# Nanobody variants against a Senegalimassilia enzyme

The target is an aminotransferase class I/II-fold pyridoxal phosphate-dependent enzyme from Senegalimassilia: MLVSQFTKERLGAASAVAASLECRFGTSYVASDVVMAAGADSAINAFMDAVLEPGDEVVSFAPCCQTYRALVEDRGARLVEVPLDEETMLPDFVALECMLTSRTKLAIVSVPSDSSAMAYPEAVADGIAGALFRAQRAFGRTILLLADEAHRDMTNDGAQNPWWPAFYRNSAVVRTSDVSASVAGEPAGYVALTPEMAGRGDVVAGIRCALREANAAYAPAMAQRVTVLPSAAASPIPFAARFAS

The starting nanobody, numbered sequentially along its chain, is: QVQLVESGGGSVQAGGSLRLSCAASGTTYKPYAYGWFRQAPGKEREGVAALKTRTGSTYYADSVKGRFTVSLDNAKNTVYLQMNSLKPEDTALYYCAAGYHGGAMALDPEYYEYWGQGTQVTVSA

In silico complex, binder last:
């Protein structure tokens, strides 16, 4: 009854997000490619639950490493940080190539919230995508890319970052929505999986399973909530409403 | 299964023009890149031109810049290579290729999963 209405609202929101992303970025999402979550942090956690196993490695790009380390390590995986080239302040591609192994499952890229960070040029996105492609061939396994886009529209430089689904088919984006569905007052979020992603259906199912378990634990045990992250009550997202529709 | 069929090859005198076509079929989604490659007798296959479909970016080997133009007709799923001011050095078997993963090196054959049979271009002095 109440759960049925909530499920219908989430499907309608996923459809609206798919249309909005296609309009803005040109990627042809359908509703089943989009998984609505209570917020961006909830979406990231559910994604990691769906794709990471103990012993997996996750590559990230400085300076974002510390933000994700606890999330990755909580799943028994290891975070490997690709350094910046000190002259360009862009990723060191030689280091990246050396850091990819047969255990690499996920690369995380993020749009910094700090206006001092530069947007990646397209050549950097091409370089990262190329390194992941070569590693997939060398090791015979899919490497996913998660682009944390929750802060993309907070700065002009953030808005100029590459749209990762245009560069790497095995990518997903996490963004905030202008619709809040969180019981705890968190801003709404979602994961959008690139339509061409290998194994997309299994990833979607895994994310939905992780969110259902979190929602079940959250709803009946309100006083005991906040077991996922200390910062589960993330700040509202100021730009999501301006982008919607 | 993805299939690529090239056409438009032939013989032409130096300074002339040809337009190669590559019709793509059997795909469930648009490739991330189309590439044109060529192989002259006794030489290794080399990248000539490429188009990344999501960004519209085009790439050319230095030897063909300003003379060759790659383009895509999405409605027909057909990629073209317009070759102007042809030289005898352009004589080769020309291949169309499609890549479905994305990647940095648009003129590197490593990033292309599907290949056509090739069409011969012969440029006489």
């Amino acid at each position: 009854m109440l759960v049925s209405q909530f499920t219908k609202e989430r499907l309608g929101a996923a459809s609206a997000v798919a249309a909005s992303l296609e309009c803005r970025f040109g990627t042809s999402y359908v509703a089943s490619d989009v998984v609505m979550a209570a917020g961006a942090d909830s979406a990231i956690n559910a994604f990691m639950d769906a794709v990471l196993e103990p012993g997996d490695e996750v590559v990230s790009f400085a300076p974002c490493c510390q933000t994700y380390r606890a999330l990755v390590e909580d799943r028994g995986a290891r975070l490997v940080e690709v350094p910046l080239d000190e002259e360009t302040m862009l990723p060191d591609f030689v280091a990246l190539e050396c850091m990819l192994t047969s255990r690499t499952k996920l690369a995380i890229v993020s749009v910094p919230s700090d206006s001092s960070a530069m947007a990646y040029p397209e050549a950097v996105a091409d370089g990262i995508a190329g390194a992941l492609f070569r590693a997939q061939r060398a090791f015979g396994r899919t490497i996913l890319l998660l682009a944390d886009e929750a802060h993309r529209d907070m700065t002009n430089d953030g808005a100029q970052n590459p749209w990762w689904p245009a560069f790497y088919r095995n990518s997903a984006v996490v963004r905030t929505s202008d619709v809040s569905a969180s019981v705890a007052g968190e801003p709404a979020g979602y994961v959008a999986l690139t339509p061409e992603m290998a194994g997309r259906g299994d990833v979607v199912a895994g994310i939905r399973c992780a969110l259902r378990e979190a929602n079940a634990a959250y709803a009946p045990a309100m006083a005991q909530r906040v077991t996922v992250l200390p910062s589960a009550a993330a700040s509202p997202i100021p730009f999501a409403a301006r982008f919607a529709s | 299964q993805v299939q690529l069929v090239e056409s438009g090859g032939g013989s032409v005198q130096a300074g002339g023009s040809l337009r190669l076509s590559c019709a793509a079929s059997g795909t469930t989604y648009k490739p991330y890149a189309y590439g044109w490659f060529r192989q002259a007798p006794g030489k290794e296959r080399e990248g000539v031109a490429a188009l990344k479909t999501r960004t519209g970016s085009t790439y050319y080997a230095d030897s063909v810049k300003g003379r060759f133009t790659v383009s895509l007709d999405n409605a027909k799923n057909t990629v073209y290579l317009q070759m102007n001011s042809l030289k005898p050095e352009d004589t080769a078997l020309y291949y169309c290729a499609a890549g479905y993963h994305g990647g940095a090196m648009a003129l590197d054959p490593e990033y292309y999963e599907y290949w056509g049979q090739g069409t011969q271009v012969t440029v006489s002095a």

All structures and effects on binding reported here come from computation, and none from experiment.

1. What does Gly102Ser do in the binder's CDR3, where the glycine just grazes the target's Phe133 and Phe167? It is predicted to be very harmful, leaving no reliable bound structure, and the starting design remains the parent sequence. The loop may need a backbone shape that glycine adopts more easily, or may lack room for a side chain.

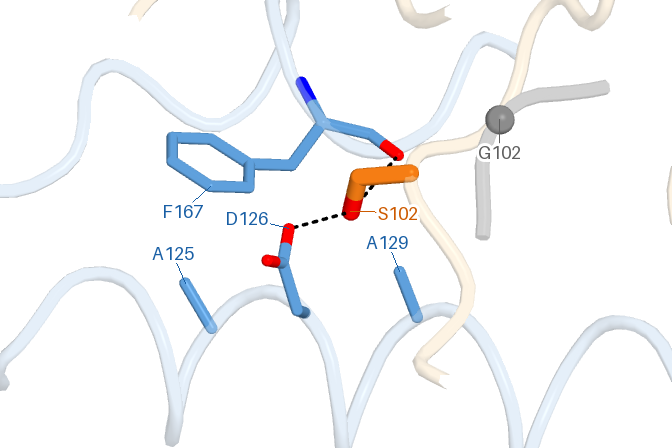
Gly102Ser is shown with target residues Ala125, Asp126, Ala129 and Phe167, the old side chain in gray, the new in orange and the target's residues in blue. Throughout, dashed lines are the polar contacts of just the one model drawn; some don't hold up in repeat predictions, and the text doesn't count them.

2. How does Tyr32Trp/Tyr111His fare? Tyr32 in CDR1 hydrogen-bonds to the backbone of the target's Pro165 and lies against Ala166, Phe167, Tyr168 and Arg169. Tyr111 in CDR3 rests on the target's Gly130, Phe133 and Arg134, and hydrogen-bonds to that arginine. The pair brings a large predicted loss, with no dependable placement. Tryptophan may be too bulky or histidine too polar, but their effects cannot be separated.

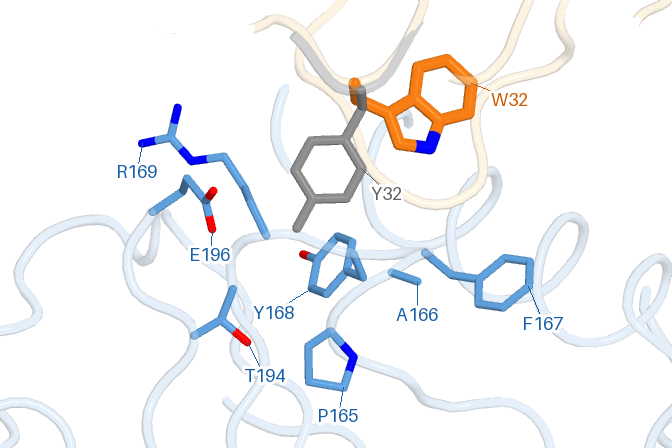
Tyr32Trp, laid onto the parent's pose, is shown with the target's Pro165 to Arg169 and Glu196.

3. What happens with Gly103Ile, at a CDR3 glycine that brushes the target's Asp126, Ala129, Gly130 and Phe167? The variant scores far below the parent sequence, and its position on the target is uncertain. The loop probably runs too close to the target's helix to admit a large side chain.

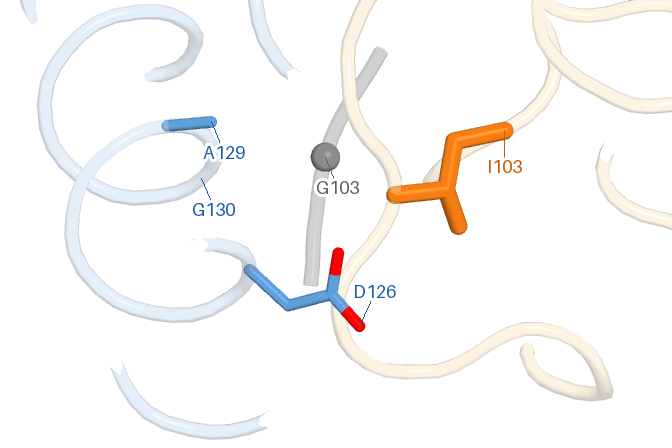
Gly103Ile is shown with the target's Asp126, Ala129 and Gly130.

4. What is the effect of Lys52Thr, where the CDR2 lysine forms a salt bridge with the target's Asp126? The predicted effect is strongly negative, and no trustworthy complex emerges. Threonine may give up the charge pair while being too short, or awkwardly branched, to offer another contact.

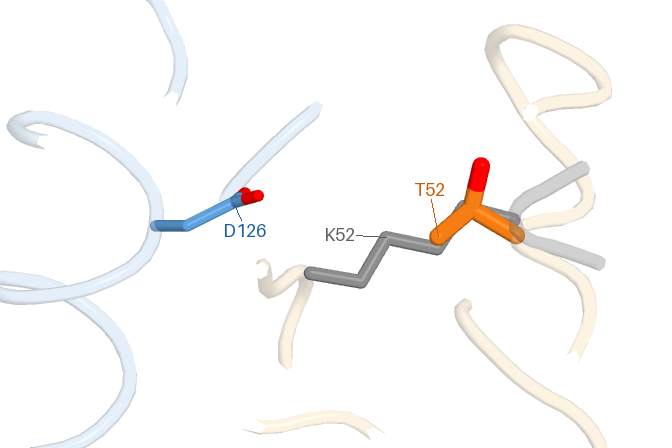
Lys52Thr is shown with the target's Asp126.

5. What about Lys52His/Arg54Tyr in CDR2? Lys52 pairs with the target's Asp126, while Arg54 leans on the target's Ala166 and forms a salt bridge with Glu196. This variant is predicted to bind much worse, without a clear binding mode. Exchanging two charge pairs for rings may spoil both fit and attraction, though neither swap can be blamed individually.

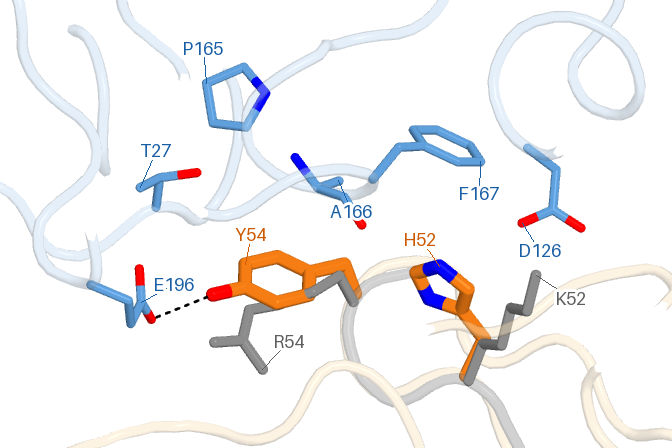
Lys52His and Arg54Tyr are shown with target residues including Asp126, Ala166, Phe167 and Glu196.

6. How does Ala104Pro affect CDR3, where the alanine sits against the target's Asp126? The result is a large predicted loss, and the binder cannot be placed with confidence. Proline restricts the backbone and lacks an amide hydrogen, either of which could hinder a close approach to the aspartate.

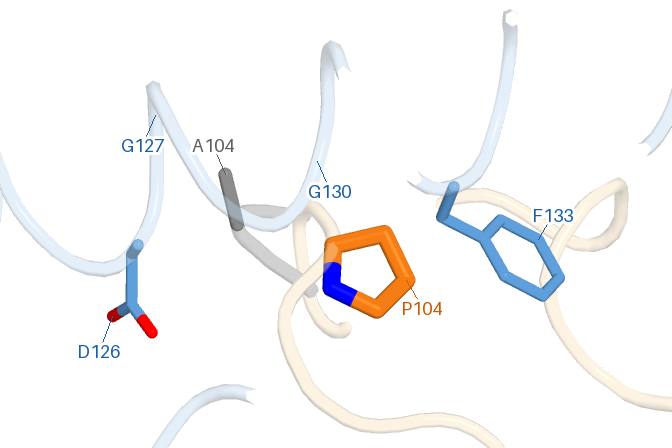
Ala104Pro is shown with the target's Asp126, Gly127, Gly130 and Phe133.

7. What follows from Tyr111Ser, at the tyrosine that covers the target's Gly130, Phe133 and Arg134 and hydrogen-bonds to the last? The swap is predicted to be very harmful and yields no reliable complex. Serine retains a hydroxyl but has neither the reach nor the ring, and the missing aromatic surface is the likely cause.

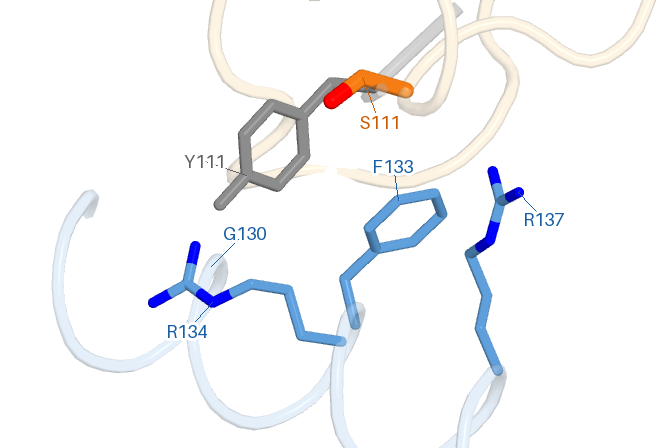
Tyr111Ser is shown with the target's Gly130, Phe133, Arg134 and Arg137.

8. How does Tyr32Arg compare, given the tyrosine's contacts from the target's Pro165 through Arg169? It scores far below the parent sequence, with no settled orientation. A flexible, charged chain probably cannot reproduce the ring's fit, and the target's Arg169 may repel it.

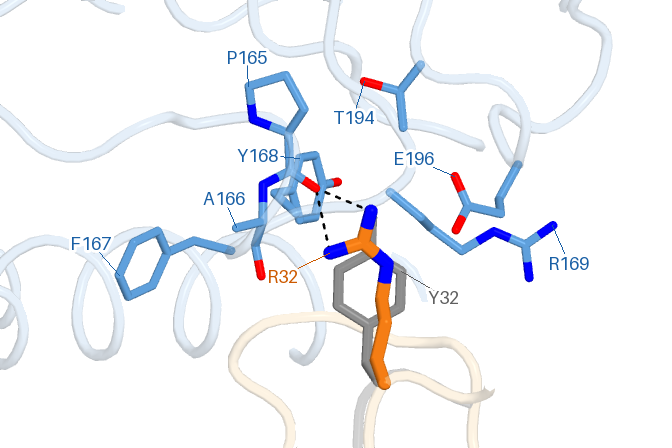
Tyr32Arg is shown with the target's Pro165 to Arg169 and Glu196.

9. What does Thr55Tyr do in CDR2, where the threonine touches the target's Phe167? The predicted effect is strongly negative, and the bound arrangement is uncertain. Aromatic rings often pack well together, but this spot may have room only for a compact side chain.

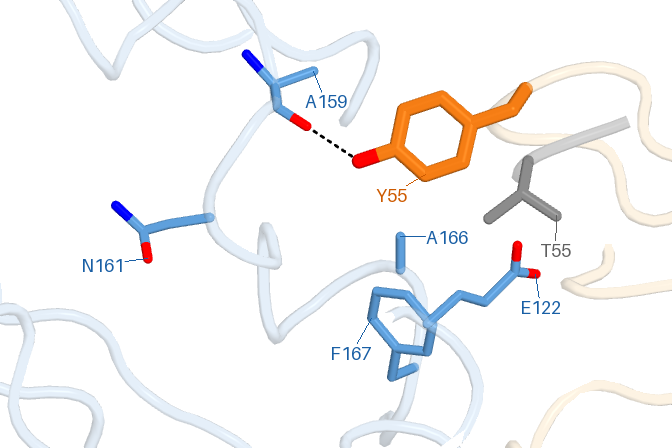
Thr55Tyr is shown with target residues including Glu122, Ala166 and Phe167.

10. What comes of Tyr29Asp/Gly103Arg? Tyr29 in CDR1 hydrogen-bonds to the target's Arg169 and rests against Glu196, while Gly103 skims the target's Asp126, Ala129, Gly130 and Phe167. The variant is predicted to bind much worse and has no dependable pose. Crowding at binder position 103 would agree with the isoleucine result, although this pair alone cannot establish it.

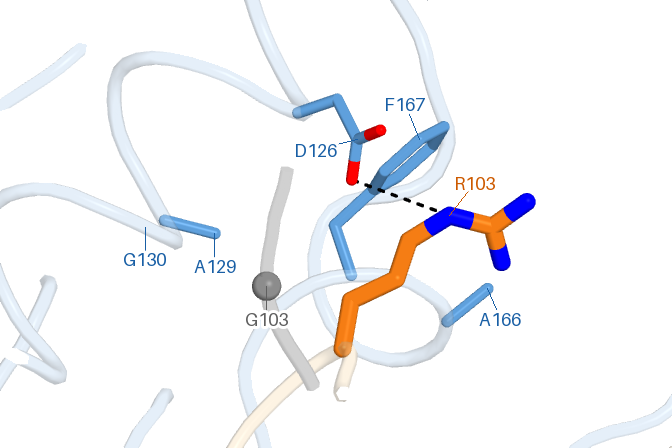
Gly103Arg is shown with the target's Asp126, Ala129, Gly130, Ala166 and Phe167.

11. How does Thr55Ala fare at the threonine beside the target's Phe167? It gives a large predicted loss, with no trustworthy placement. Since both a larger and a smaller residue do poorly, threonine's particular size, or its hydroxyl, seems to matter.

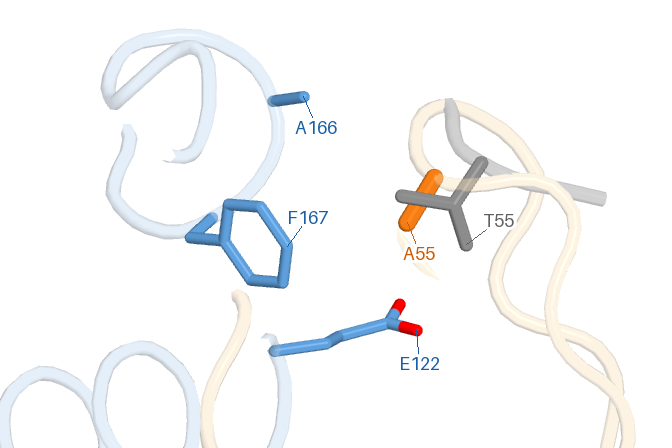
Thr55Ala is shown with the target's Glu122, Ala166 and Phe167.

12. What is the effect of Tyr29Asn, where the tyrosine meets the target's Arg169 and Glu196? The swap is predicted to be harmless, scoring about level with the parent sequence, which stays unchanged. Asn29 makes no lasting contact with the target, so the tyrosine's contacts appear dispensable.

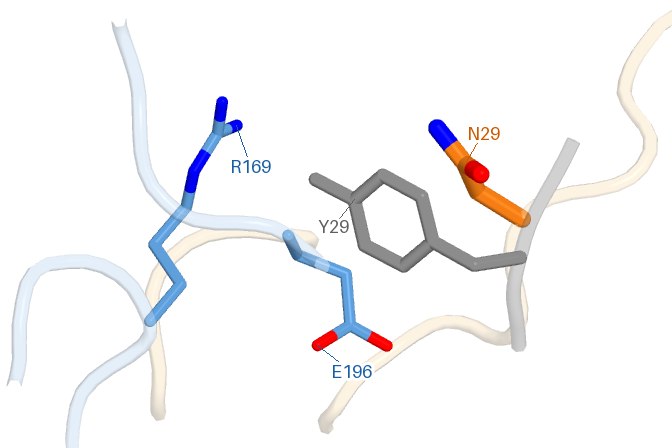
Tyr29Asn is shown with the target's Arg169 and Glu196.

13. What does Tyr29Asp do alone, at that same tyrosine beside the target's Arg169 and Glu196? It is predicted to be helpful, and this variant becomes the parent sequence. Asp29 has no persistent target contact, so direct contacts do not explain the gain. Longer-range attraction to the target's Arg169, or an effect on CDR1's shape, is possible. The result also points to Gly103Arg as the harmful swap in variant 10.

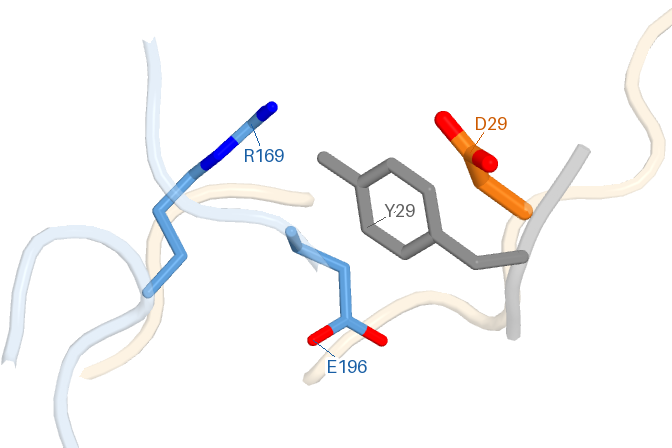
Tyr29Asp is shown with the target's Arg169 and Glu196.

14. What happens with Asp29Ser, given that the aspartate has no regular partner on the target? The variant scores below the parent sequence, so Asp29 stays. Serine finds no partner either. That both neutral polar residues fall short of aspartate suggests a role for the negative charge.

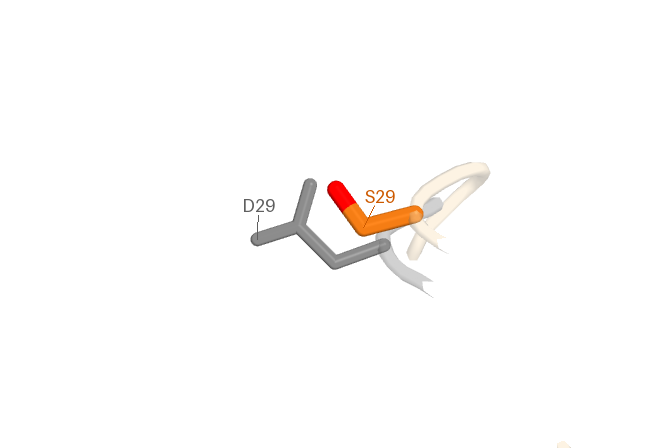
Asp29Ser is shown alone, with no target residue near enough to draw.

15. How does Lys52Asn/Tyr111Phe compare? Lys52 has its salt bridge to the target's Asp126, and Tyr111 lies on the target's Gly130, Phe133 and Arg134, hydrogen-bonding to the arginine. The pair brings a predicted gain, and both swaps enter the parent sequence.

Asn52 hydrogen-bonds to the backbone of the target's Ala166, while Phe111 keeps the ring contacts without the hydrogen bond. The binder's Ala104 and Met105 gain backbone hydrogen bonds to the target's Asp126, and Met105 also packs against it. Asparagine may free that aspartate for CDR3 while supplying a contact that threonine perhaps could not. Neither swap is tested alone, so the credit belongs to the pair.

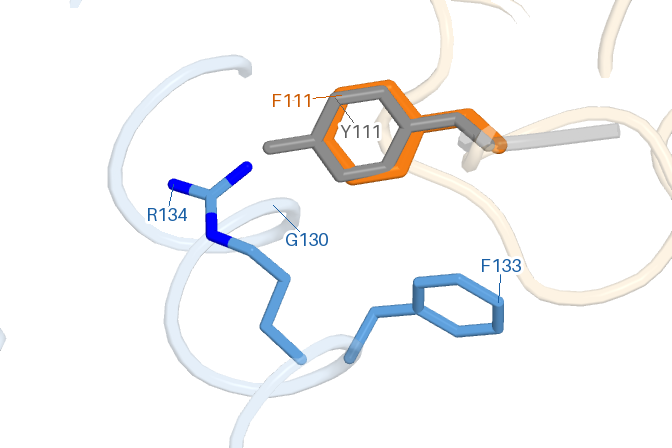
Tyr111Phe is shown with the target's Gly130, Phe133 and Arg134.

16. What about Asp29Ser/Met105Arg? Asp29 has no stable target contact, while Met105 in CDR3 presses against the target's Asp126 and hydrogen-bonds to it through the backbone. The predicted effect is strongly negative, and neither swap is kept. Arg105 retains the backbone bond but loses the packing. The binder's Asp108 gains a salt bridge to the target's Arg134, while the binder's Glu110 stops packing against that arginine. Asp29Ser already carried a predicted cost alone, and the lost methionine contact may add to it.

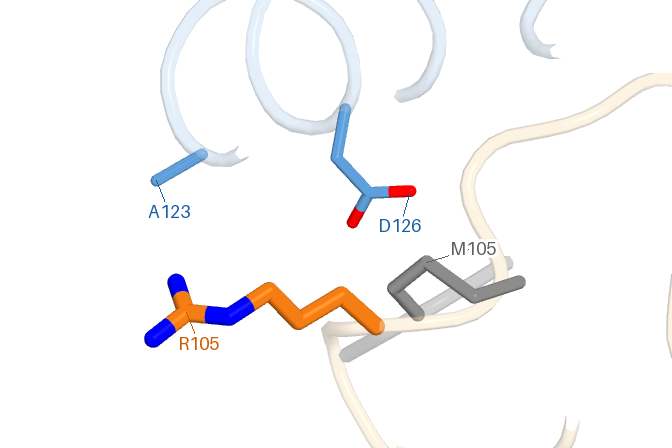
Met105Arg is shown with the target's Ala123 and Asp126.

17. How does His101Tyr/Met105Arg fare in CDR3? His101 rests against the target's Phe133 and Arg169, and Met105 has its packing and backbone bond with the target's Asp126. The variant is predicted to bind worse, so the parent sequence stands.

The binder shifts position. Tyr101 hydrogen-bonds to the target's Asp126 and lies against it, Ala129, Gly130 and Phe133, while Arg105 comes near the like-charged target Arg134. The binder's Asp29 gains a salt bridge to the target's Arg169, its Tyr100 packs on that arginine, and its Tyr32 reaches the target's Glu196. However, the binder's Asn52, Thr55 and Ser57 lose their contacts with the target's Ala166, Phe167 and Glu122, respectively. Charge repulsion and the loosened CDR2 may outweigh the additions, though the two swaps cannot be judged separately.

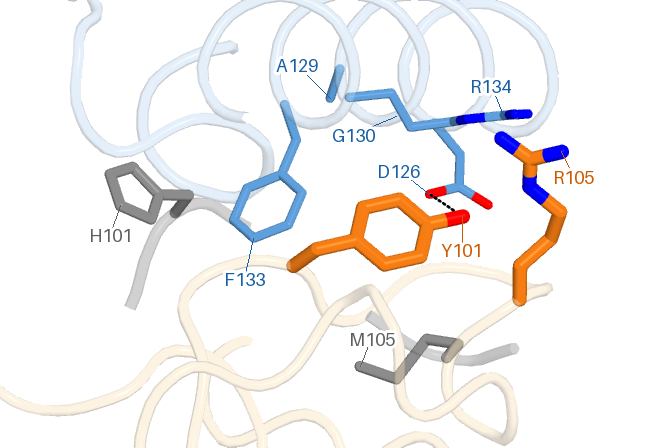
His101Tyr and Met105Arg, with the parent laid onto the variant's pose, are shown with the target's Asp126, Ala129, Gly130, Phe133 and Arg134.

The best design is variant 15, carrying Tyr29Asp/Lys52Asn/Tyr111Phe. It is predicted to bind far better than the start, with moderate confidence in its modelled interface.

Its sequence is: QVQLVESGGGSVQAGGSLRLSCAASGTTDKPYAYGWFRQAPGKEREGVAALNTRTGSTYYADSVKGRFTVSLDNAKNTVYLQMNSLKPEDTALYYCAAGYHGGAMALDPEFYEYWGQGTQVTVSA

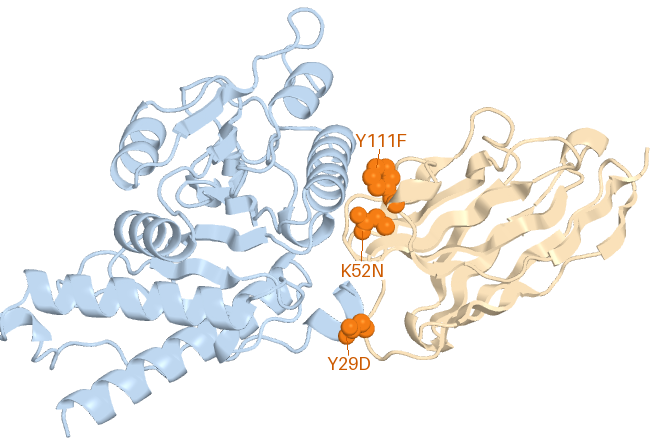
The whole final complex is shown with the target in pale blue, the binder in pale orange and the side chains that differ from the start as orange spheres.

What does this target want from a binder? Along its helix from Glu122 to Arg137, the predictions favor a close-fitting CDR3, with glycines at binder positions 102 and 103 and an aromatic ring at 111 that needs no hydroxyl. The backbones of the binder's Ala104, Met105 and Ala106 hydrogen-bond to the target's Asp126. The binder's Glu110 pairs with the target's Arg137, its Ser57 bonds to Glu122, and its His101 spans Phe133 and Arg169.

Around the target's Pro165 to Arg169, the predictions favor tyrosine at binder position 32, compact threonine at 55, and asparagine at 52 when paired with Phe111. The binder's Arg54 supplies a salt bridge to the target's Glu196, and aspartate is the preferred residue tried at binder position 29, despite lacking a lasting contact.

The predictions disfavor serine at binder position 102, bulk at 103, proline at 104, arginine at 32, threonine at 52, a much larger or smaller residue at 55, and loss of the ring at 111. They also count against arginine at 105, though it appears only alongside other swaps.